A binder for this site has to cover exposed leucine, proline and tyrosine side chains while also satisfying the polar groups among them, including backbone groups that would otherwise hydrogen-bond to water. The site belongs to the YjeF N-terminal domain of the bifunctional NAD(P)H-hydrate repair enzyme from Leishmania major. No experiments stand behind the structures or binding outcomes here; all are computed predictions.

The target sequence: LRDAEPAAAASENIDLSGLMERAGRAAYDVFANLYTSQKHWLILVGSGNNGGDGYVIARHAREAGKIVTVLRMPHSKPLPTEAASAQHAWKAVGGTESTMSPGAPLQLPADVDLIVDGLLGTGICGPPREQYADVIRHINGLPVPRVAIDIPSGLNAETGEAAGACVKADHTATFICLKPGLLTGQAKDYVGQLHYRSLGLEDWMTA

The starting design, an 85-residue minibinder: GKKEELIRRARRFERRYSGFPRRARALRELRELLENHSDEELRRIKPELLRAAMKVAIAFLENPDDPEGQFEIRDLYSDIRDAYR

Here is the predicted structure of the unmutated complex.
Amino acid sequence: LRDAEPAAAASENIDLSGLMERAGRAAYDVFANLYTSQKHWLILVGSGNNGGDGYVIARHAREAGKIVTVLRMPHSKPLPTEAASAQHAWKAVGGTESTMSPGAPLQLPADVDLIVDGLLGTGICGPPREQYADVIRHINGLPVPRVAIDIPSGLNAETGEAAGACVKADHTATFICLKPGLLTGQAKDYVGQLHYRSLGLEDWMTA
Amino acid sequence: GKKEELIRRARRFERRYSGFPRRARALRELRELLENHSDEELRRIKPELLRAAMKVAIAFLENPDDPEGQFEIRDLYSDIRDAYR
């Protein structure tokens, strides 16, 4: 599934940053149309392209006038190119972020009313690492709706199994290839209502 | 057997959703694959069968006003995947 996205982008003459922009825009539109009265979005970003999508969503939400808090997981390697570009664009519109400290209690503004899961995406195999698992368990306990980018963090994209902590999303917005793990296994415990967008690549995906 | 149960479910959904041409067509194509092949053949062409079931899922996901239908179709996909492991 990961390898299909570059091939799909090439078949439509779209670079990978353009594809991330389409995905983030589509996800923003899904979430904003579901949650019209929520004013303060918390966006949790990991170190991969799922986090990159989170930055695109953050930028759109800020440009639409929402209060946006971005919390980033610490990472030792540079972000992938597309995610780094999305982070840069977020900062260019005045966006700020905080990096979560391992072992510290998660501190959130009291008026957060929507949580956007950009932590892990489809690349996870096995249980999330302790730092991610702690955040996931914390936000699962909050009385705030949770939405997942692409797949709830902690769910296996092929099997739908959660080997450890997994985000309990009220809605999941997924793109391009519909991942089997969203339809089977434990998915019904985590995915909530599923929203699929082909991003203009439906002919390639059905071939 | 399991195949006959899956066929009955697909036919029932096909009738229920006859007013939604894309859903009905995808369900018909899935049902015809199930009807036209033995269980042994279905295991051999499982990737094709799952692609047909996936097309049904996509057709339901394009209608946000039917969350119950969406959940029923996700269950159908899962049951087909389990039946022909």

Below, residues numbered up to 85 are the binder's and higher numbers are the target's. In the starting model, Met54, Ile58 and Leu61 on binder helix 3 covered a patch made of target Leu178, Pro180, Leu183, Leu194 and Tyr196. On helix 4, Tyr77 lay against Pro180 and Leu183, Ser78 hydrogen-bonded to Thr184, and Gln70 and Arg74 bonded to the backbone of Leu194 and Gly192, respectively. Each trial was built on and compared with the best design so far, called the parent.

Trial 1 was F13Y+N36R+L61Q. Phe13 on helix 1 and Asn36 on helix 2 had no lasting target contact, while Leu61 rested on Leu178, Leu194 and Tyr196. Versus the parent, the variant was predicted to bind worse, and it was dropped. Gln61 hydrogen-bonded to the backbone of Leu194 and Tyr196, but it gave up the packing on both leucines, and Gln70 lost its hold on Leu194. The new bonds may not have repaid those losses, though the other substitutions could have contributed.

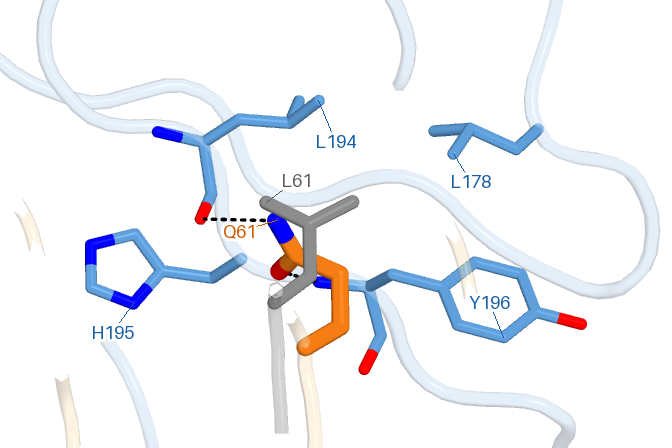
L61Q beside target Leu178, Leu194, His195 and Tyr196, with the old side chain gray, the new one orange and target residues blue. Throughout, dashed lines are the polar contacts of just the one model drawn; the text follows the consensus of the predictions, so the two can differ.

Trial 2, S78Q, replaced the helix 4 serine that touched and hydrogen-bonded to Thr184. In the model it appeared to leave binding about the same, so the parent stayed. Gln78 kept both interactions and reached the backbone of Gly185, while binder Asp75 formed a salt bridge with Lys188. The cost of ordering and desolvating a longer polar side chain may have cancelled the gains.

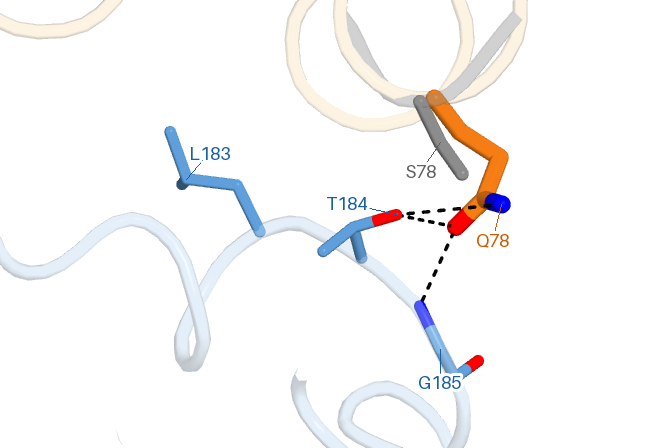
S78Q beside target Leu183, Thr184 and Gly185.

Trial 3, I58F, put an aromatic ring where the helix 3 isoleucine had met Leu178 and Tyr196. Relative to the parent, it did not appreciably alter the predicted association and was not kept. Phe58 had the same partners, and nearby contacts were traded: Phe71 reached Gly192, for example, while Leu61 left Tyr196. The position seemed to accept extra hydrophobic bulk without profiting from it.

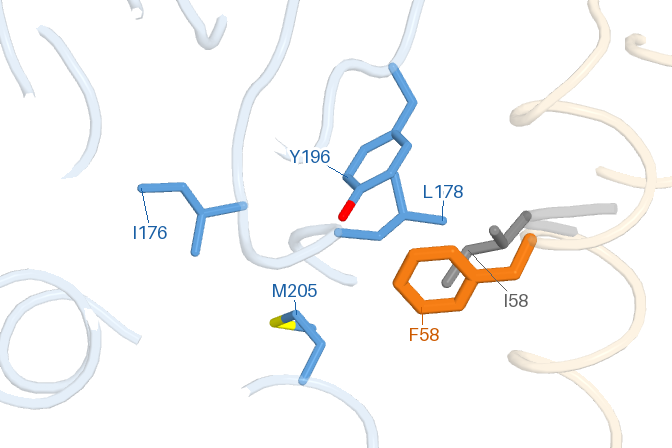
I58F among target Ile176, Leu178, Tyr196 and Met205.

Trial 4, S78Y, again changed the serine bonded to Thr184. The binder bearing it was predicted to engage the target far less tightly than the parent. The complex could not be placed reliably, so there were no trustworthy new contacts to read. Since flexible glutamine had been tolerated here, a reasonable guess is that a large, rigid ring did not fit against the target loop.

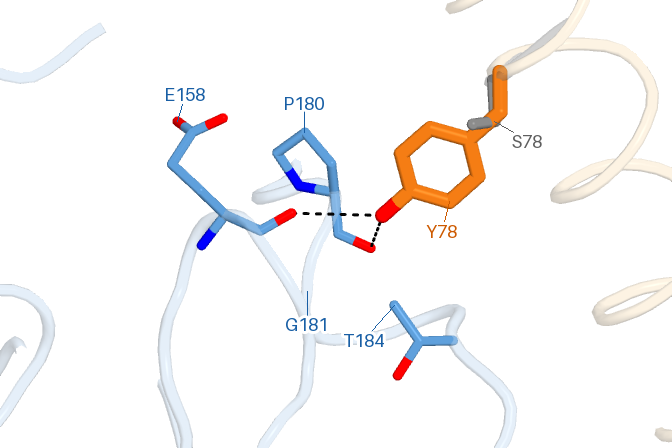
S78Y, with the old binder laid onto the new pose, near target Glu158, Pro180, Gly181 and Thr184.

Trial 5, M54F, changed the helix 3 methionine that spanned Leu178, Pro180 and Leu183. The modelled interface was plausibly less stable than the parent's. Phe54 touched the same residues, but Ile58 shifted toward Met205 and Thr206, both Ile58 and Leu61 left Tyr196, and Arg74 came off Leu183. The ring probably could not mould itself to the surface as methionine had, and displaced its neighbours instead.

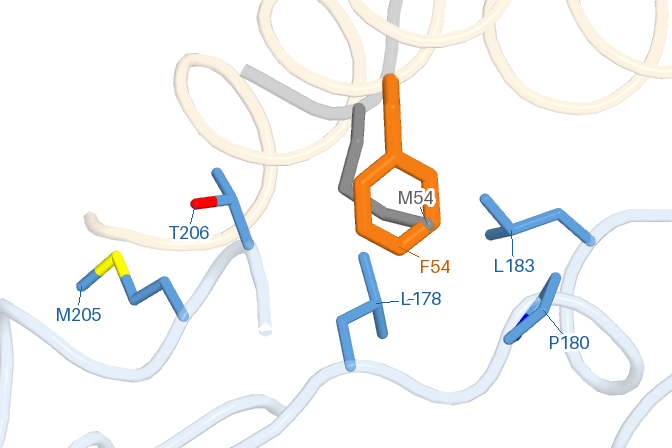
M54F with target Leu178, Pro180, Leu183, Met205 and Thr206.

Trial 6, Y77M, replaced the helix 4 ring lying on Pro180 and Leu183. Versus the parent, it was predicted to bind far worse. Met77 held only Leu183, Gln70 lost Leu194, and Arg74 lost Leu183. New contacts from Leu50 to Pro180 and from Arg81 to Thr159 did not compensate. The broad ring may have been seating helix 4 so that its other side chains could reach their partners.

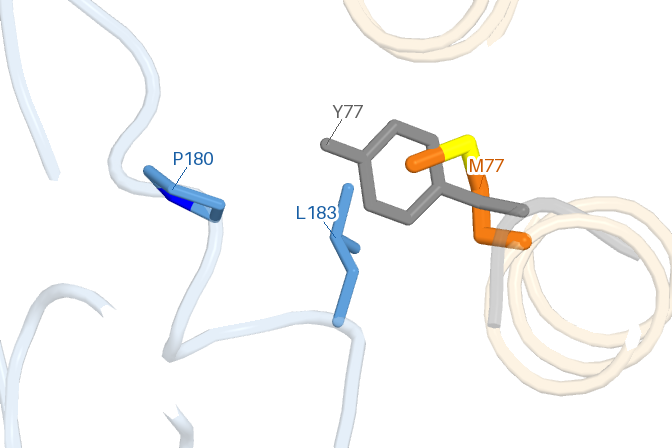
Y77M beside target Pro180 and Leu183.

Trial 7 was M54A+P67K+R81H. Met54 covered Leu178, Pro180 and Leu183, whereas on helix 4 Pro67 only grazed Gln193, and Arg81 brushed Glu158, Pro180 and Thr184. The combination weakened the predicted association, leaving the starting design as parent. Lys67 settled on Gln193 and His81 on Thr184, but Ala54 scarcely reached Leu178, and Gln70 lost its backbone bond. Removing the methionine's hydrophobic surface was a likely cause, although it was not tested alone.

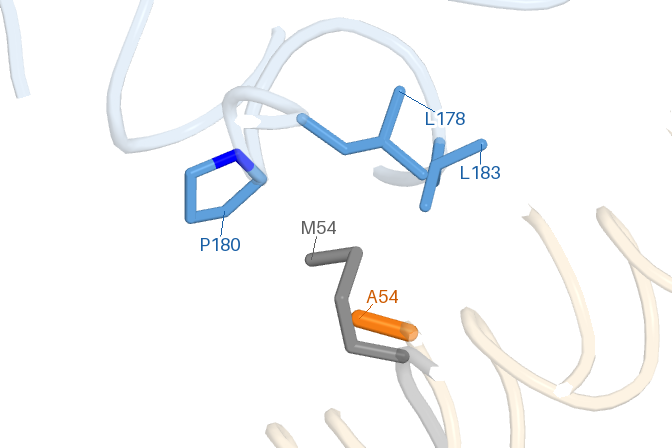
M54A beside target Leu178, Pro180 and Leu183.

Trial 8 was R81H by itself, replacing the arginine that hovered near Glu158, Pro180 and Thr184. This binder was predicted to engage the target slightly more tightly, and it became the parent. His81 lay against Thr184, and Tyr77 exchanged its Pro180 contact for Thr184. A compact ring may have suited this edge a little better than a long, mobile chain. The result also pointed to M54A, P67K or both as the trouble in trial 7.

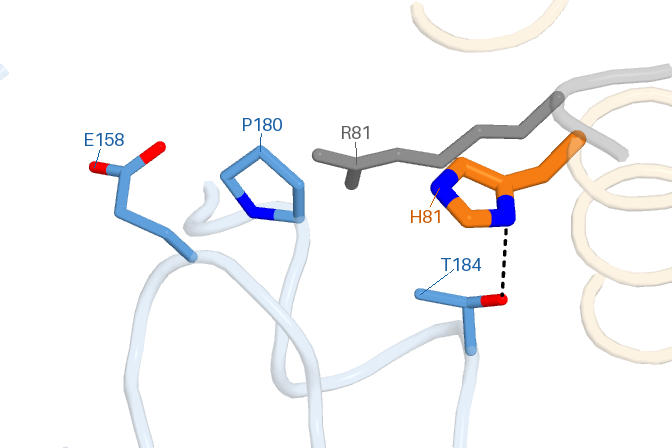
R81H near target Glu158, Pro180 and Thr184.

Trial 9 was I58L+P64E+D75W. In the parent, Ile58 touched Leu178, the backbone of loop residue Pro64 hydrogen-bonded to Gln193, and Asp75 on helix 4 just reached Lys188. The computed interface was plausibly less stable, and the set was discarded. Leu58 met Leu178 and Tyr196, Glu64 gained a hydrogen bond to His195 and a salt bridge with Arg197, and Trp75 leaned on Lys188. However, Pro67 left Gln193 and Gln70 left Leu194. The added contacts were perhaps worth less than those displaced, but no single substitution could be blamed.

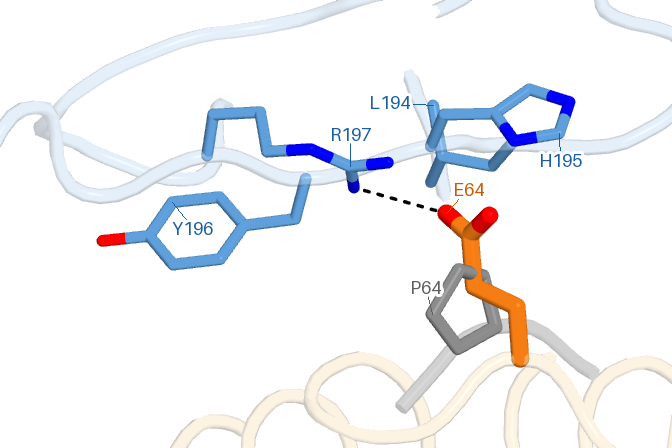
P64E beside target Leu194, His195, Tyr196 and Arg197.

Trial 10, F13L, changed a helix 1 residue with no persistent target contact. Versus the parent, it was predicted to bind slightly better and was carried forward. Leu13 also stayed off the target, so the contacts did not explain the gain. An effect on the binder's own packing was one possibility.

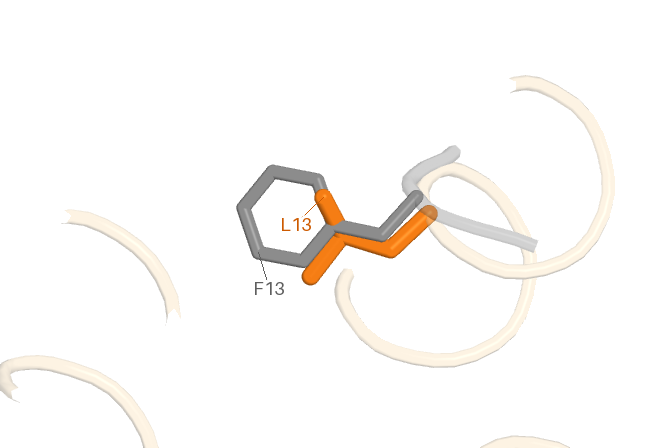
F13L on the binder, with no target residue close enough to draw.

Trial 11, P67I, replaced the proline early in helix 4, which in this parent rested on Gln193. As modelled, it appeared to impair binding slightly, and it was not kept. Ile67 still touched Gln193 and Ile58 gained Met205, but Gln70 lost its packing and backbone bond at Leu194. That loss may have accounted for the small decline.

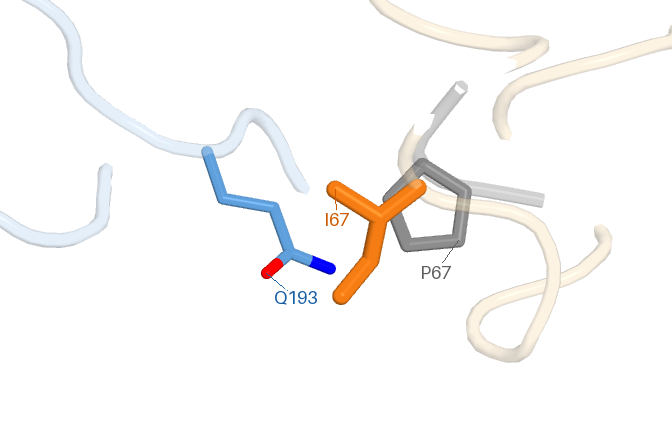
P67I beside target Gln193.

Trial 12, A57V, enlarged a helix 3 alanine that only skimmed Leu178 and Leu183. Relative to the parent, it left the predicted association essentially unaltered and was set aside. Val57 made fuller contact with both leucines and Asp75 paired with Lys188, but Met54 lost Pro180, Ile58 lost Leu178 and Tyr77 lost Thr184. Valine seemed mainly to redistribute the packing.

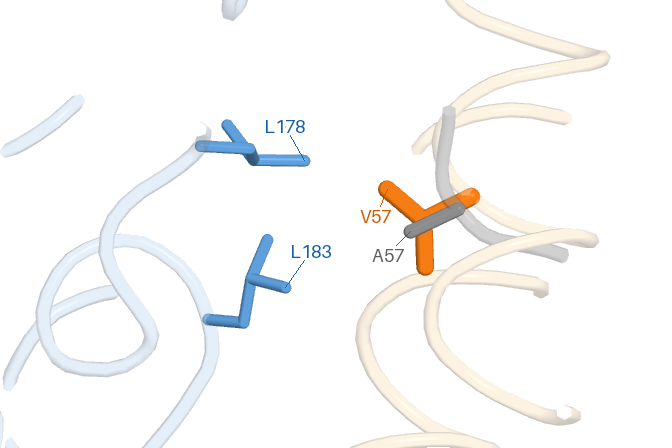
A57V beside target Leu178 and Leu183.

Trial 13, H81R, restored arginine where histidine had been lying on Thr184. This binder was expected to engage the target about as tightly as the parent, so His81 stayed. Arg81 touched Thr184 and hydrogen-bonded to the backbone of Glu158. Taken with trial 8, this suggested that any preference between the two residues was small and dependent on context.

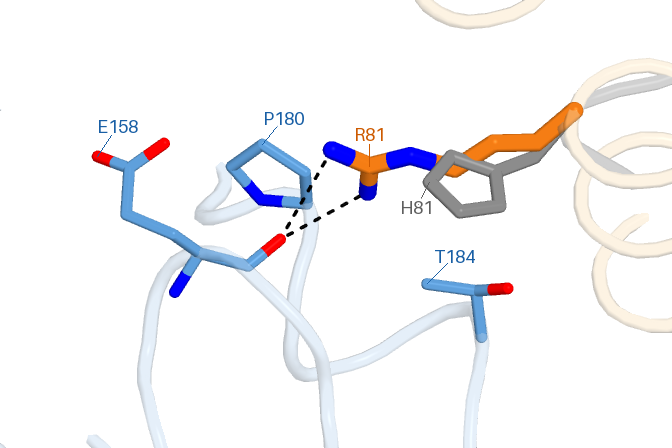
H81R near target Glu158, Pro180 and Thr184.

Trial 14 was R12E+R23L+L33F, with the first position on helix 1, the others on helix 2, and none in regular contact with the target. The predicted interface was plausibly more stable, and all three passed into the new parent. The new side chains stayed off the target too, although Glu62 on helix 3 gained a contact with Tyr196. Altered charge or packing within the binder may have supported the binding helices, but the individual contributions were not separable.

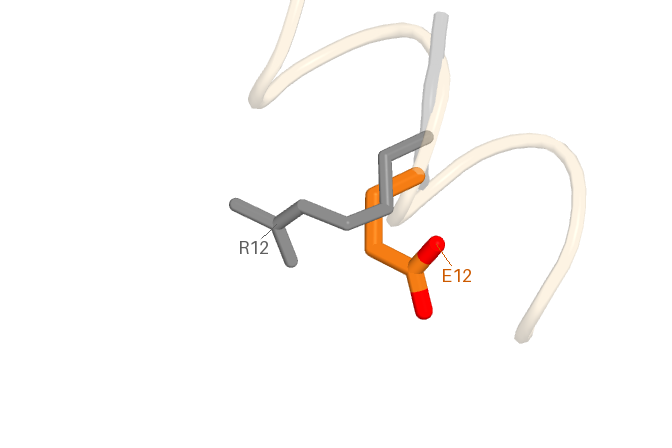
R12E on the binder, with no target residue within drawing range.

Trial 15 was H37N+A57V+P67I. His37 sat in a loop without a target partner, Ala57 lightly touched Leu178 and Leu183, and Pro67 lay on Gln193. Versus the parent, the variant was predicted to bind about equally well and was not adopted. Asn37 stayed uninvolved, Val57 engaged both leucines, and Ile67 kept Gln193. Ile58 gained Tyr196 and Asp65 bonded to Gln193, but Met54 lost Pro180, Glu62 lost Tyr196 and Tyr77 lost Thr184. Gains and losses apparently balanced.

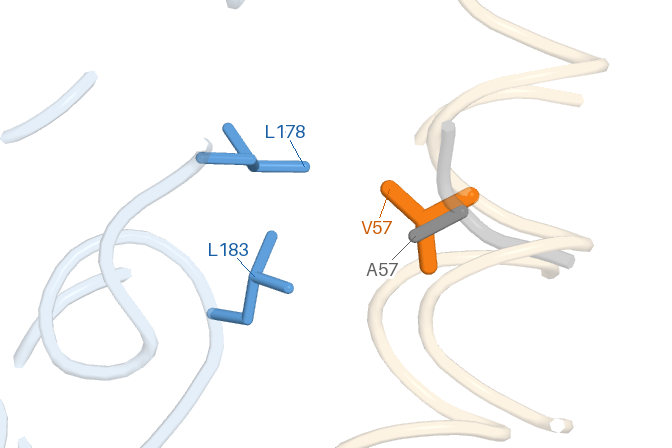
A57V with target Leu178 and Leu183.

Trial 16 was H37N+K55R+P67I. Neither His37 nor Lys55 on helix 3 had a consistent target contact, while Pro67 touched Gln193. The modelled combination appeared to leave binding largely unaffected, and the parent stood. Asn37 and Arg55 found no partners, and Ile67 remained on Gln193, to which the Pro64 backbone now bonded. Ile58 took over from Glu62 at Tyr196, in what looked like a roughly even exchange.

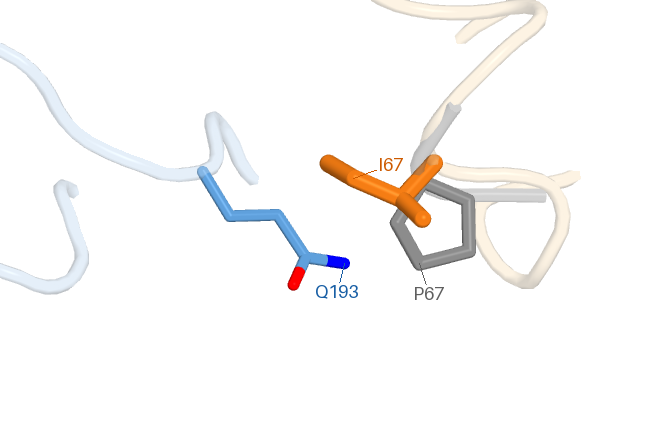
P67I with target Gln193.

Trial 17, Y77F, removed the hydroxyl from the tyrosine then resting on Leu183 and Thr184. Relative to the parent, it did not noticeably alter the computed association, and tyrosine was retained. Phe77 covered Pro180 and Leu183, and Ile58 gained Tyr196. Set beside the large predicted loss with methionine, this implied that the aromatic ring mattered much more than its hydroxyl.

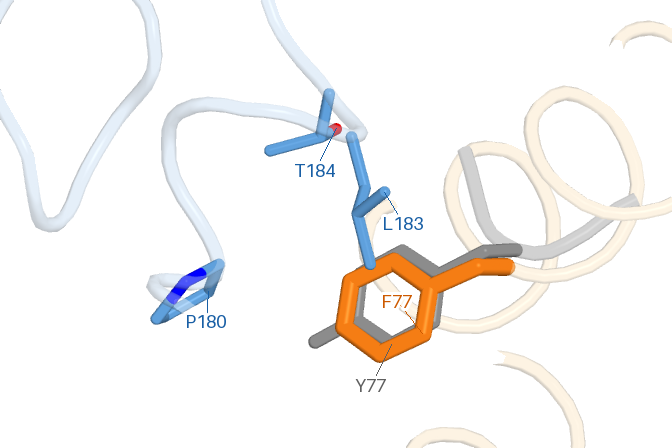
Y77F beside target Pro180, Leu183 and Thr184.

Trial 18 was K46R+A57V+P67I. Lys46 on helix 3 had no settled target contact, Ala57 grazed Leu178 and Leu183, and Pro67 met Gln193. The binder bearing these was predicted to engage the target slightly more tightly, and it became the parent. Val57 pressed on both leucines, Ile67 kept Gln193, and Arg46 stayed off the target, while Tyr77 and Ser78 lost their contacts with Thr184. Better leucine coverage may have helped, yet A57V+P67I had brought no gain alongside H37N. The contacts did not explain that difference, and K46R was never tried alone.

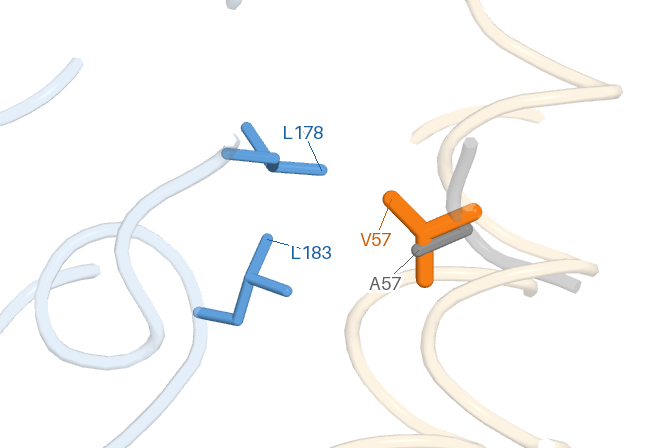
A57V shown against target Leu178 and Leu183.

Trial 19 was S18G+P64A+A83V. Ser18 and Pro64 lay in loops and Ala83 on helix 4, none holding a steady target contact in this parent. Versus the parent, the variant was predicted to bind better, and all three were kept. The new residues made no lasting target contacts either, leaving the gain unexplained at the interface. Changes in loop geometry or internal packing might have been responsible.

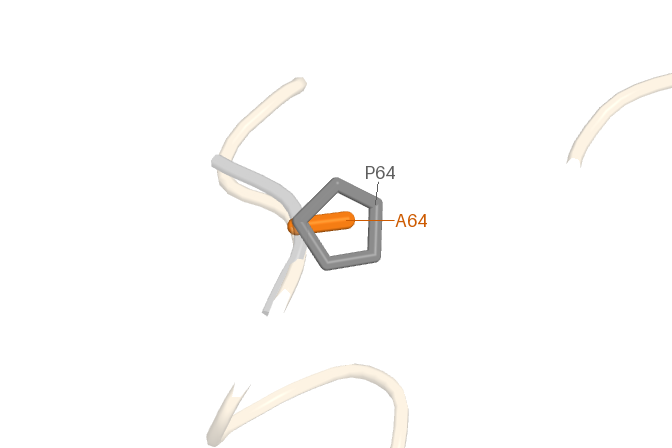
P64A on the binder, with no target residue near enough to show.

That variant was the overall best, with a confidently modelled interface and far better predicted binding than the starting design. It carried R12E+F13L+S18G+R23L+L33F+K46R+A57V+P64A+P67I+R81H+A83V.

Its sequence: GKKEELIRRARELERRYGGFPRLARALRELREFLENHSDEELRRIRPELLRAAMKVVIAFLENADDIEGQFEIRDLYSDIHDVYR

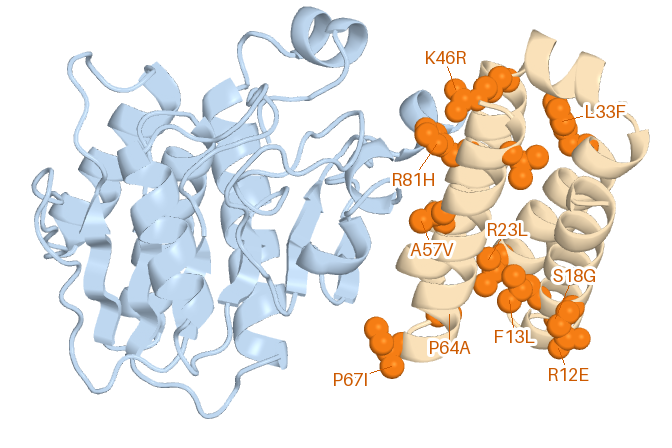
The whole final complex, with the target pale blue, the binder pale orange and side chains that differ from the start as orange spheres.

For this target, the predictions favored a hydrophobic face on helix 3: Met54 and Val57 over target Leu178 and Leu183, Ile58 over Leu178 and Tyr196, and Leu61 over Leu194 and Tyr196. Flexible methionine was preferred to phenylalanine at 54, whereas 57 accepted alanine or valine and 58 accepted isoleucine or phenylalanine. On helix 4, they favored an aromatic ring at 77, serine or glutamine at 78, and histidine or arginine at 81. Gln70 and Arg74 supplied hydrogen bonds to the target backbone, and Asp75 paired with Lys188 in the final model.

The predictions argued most strongly against tyrosine at 78 and methionine at 77. Alanine at 54 and glutamine at 61 were also suspect, though seen only in combinations. Every variant reported to lose the bond from Gln70 to the Leu194 backbone was predicted to bind at least slightly worse, even with new polar contacts elsewhere, so that bond looked worth preserving. The clearest predicted gains came from sets of substitutions that did not touch the target, which favored keeping this binding face intact while varying the scaffold behind it.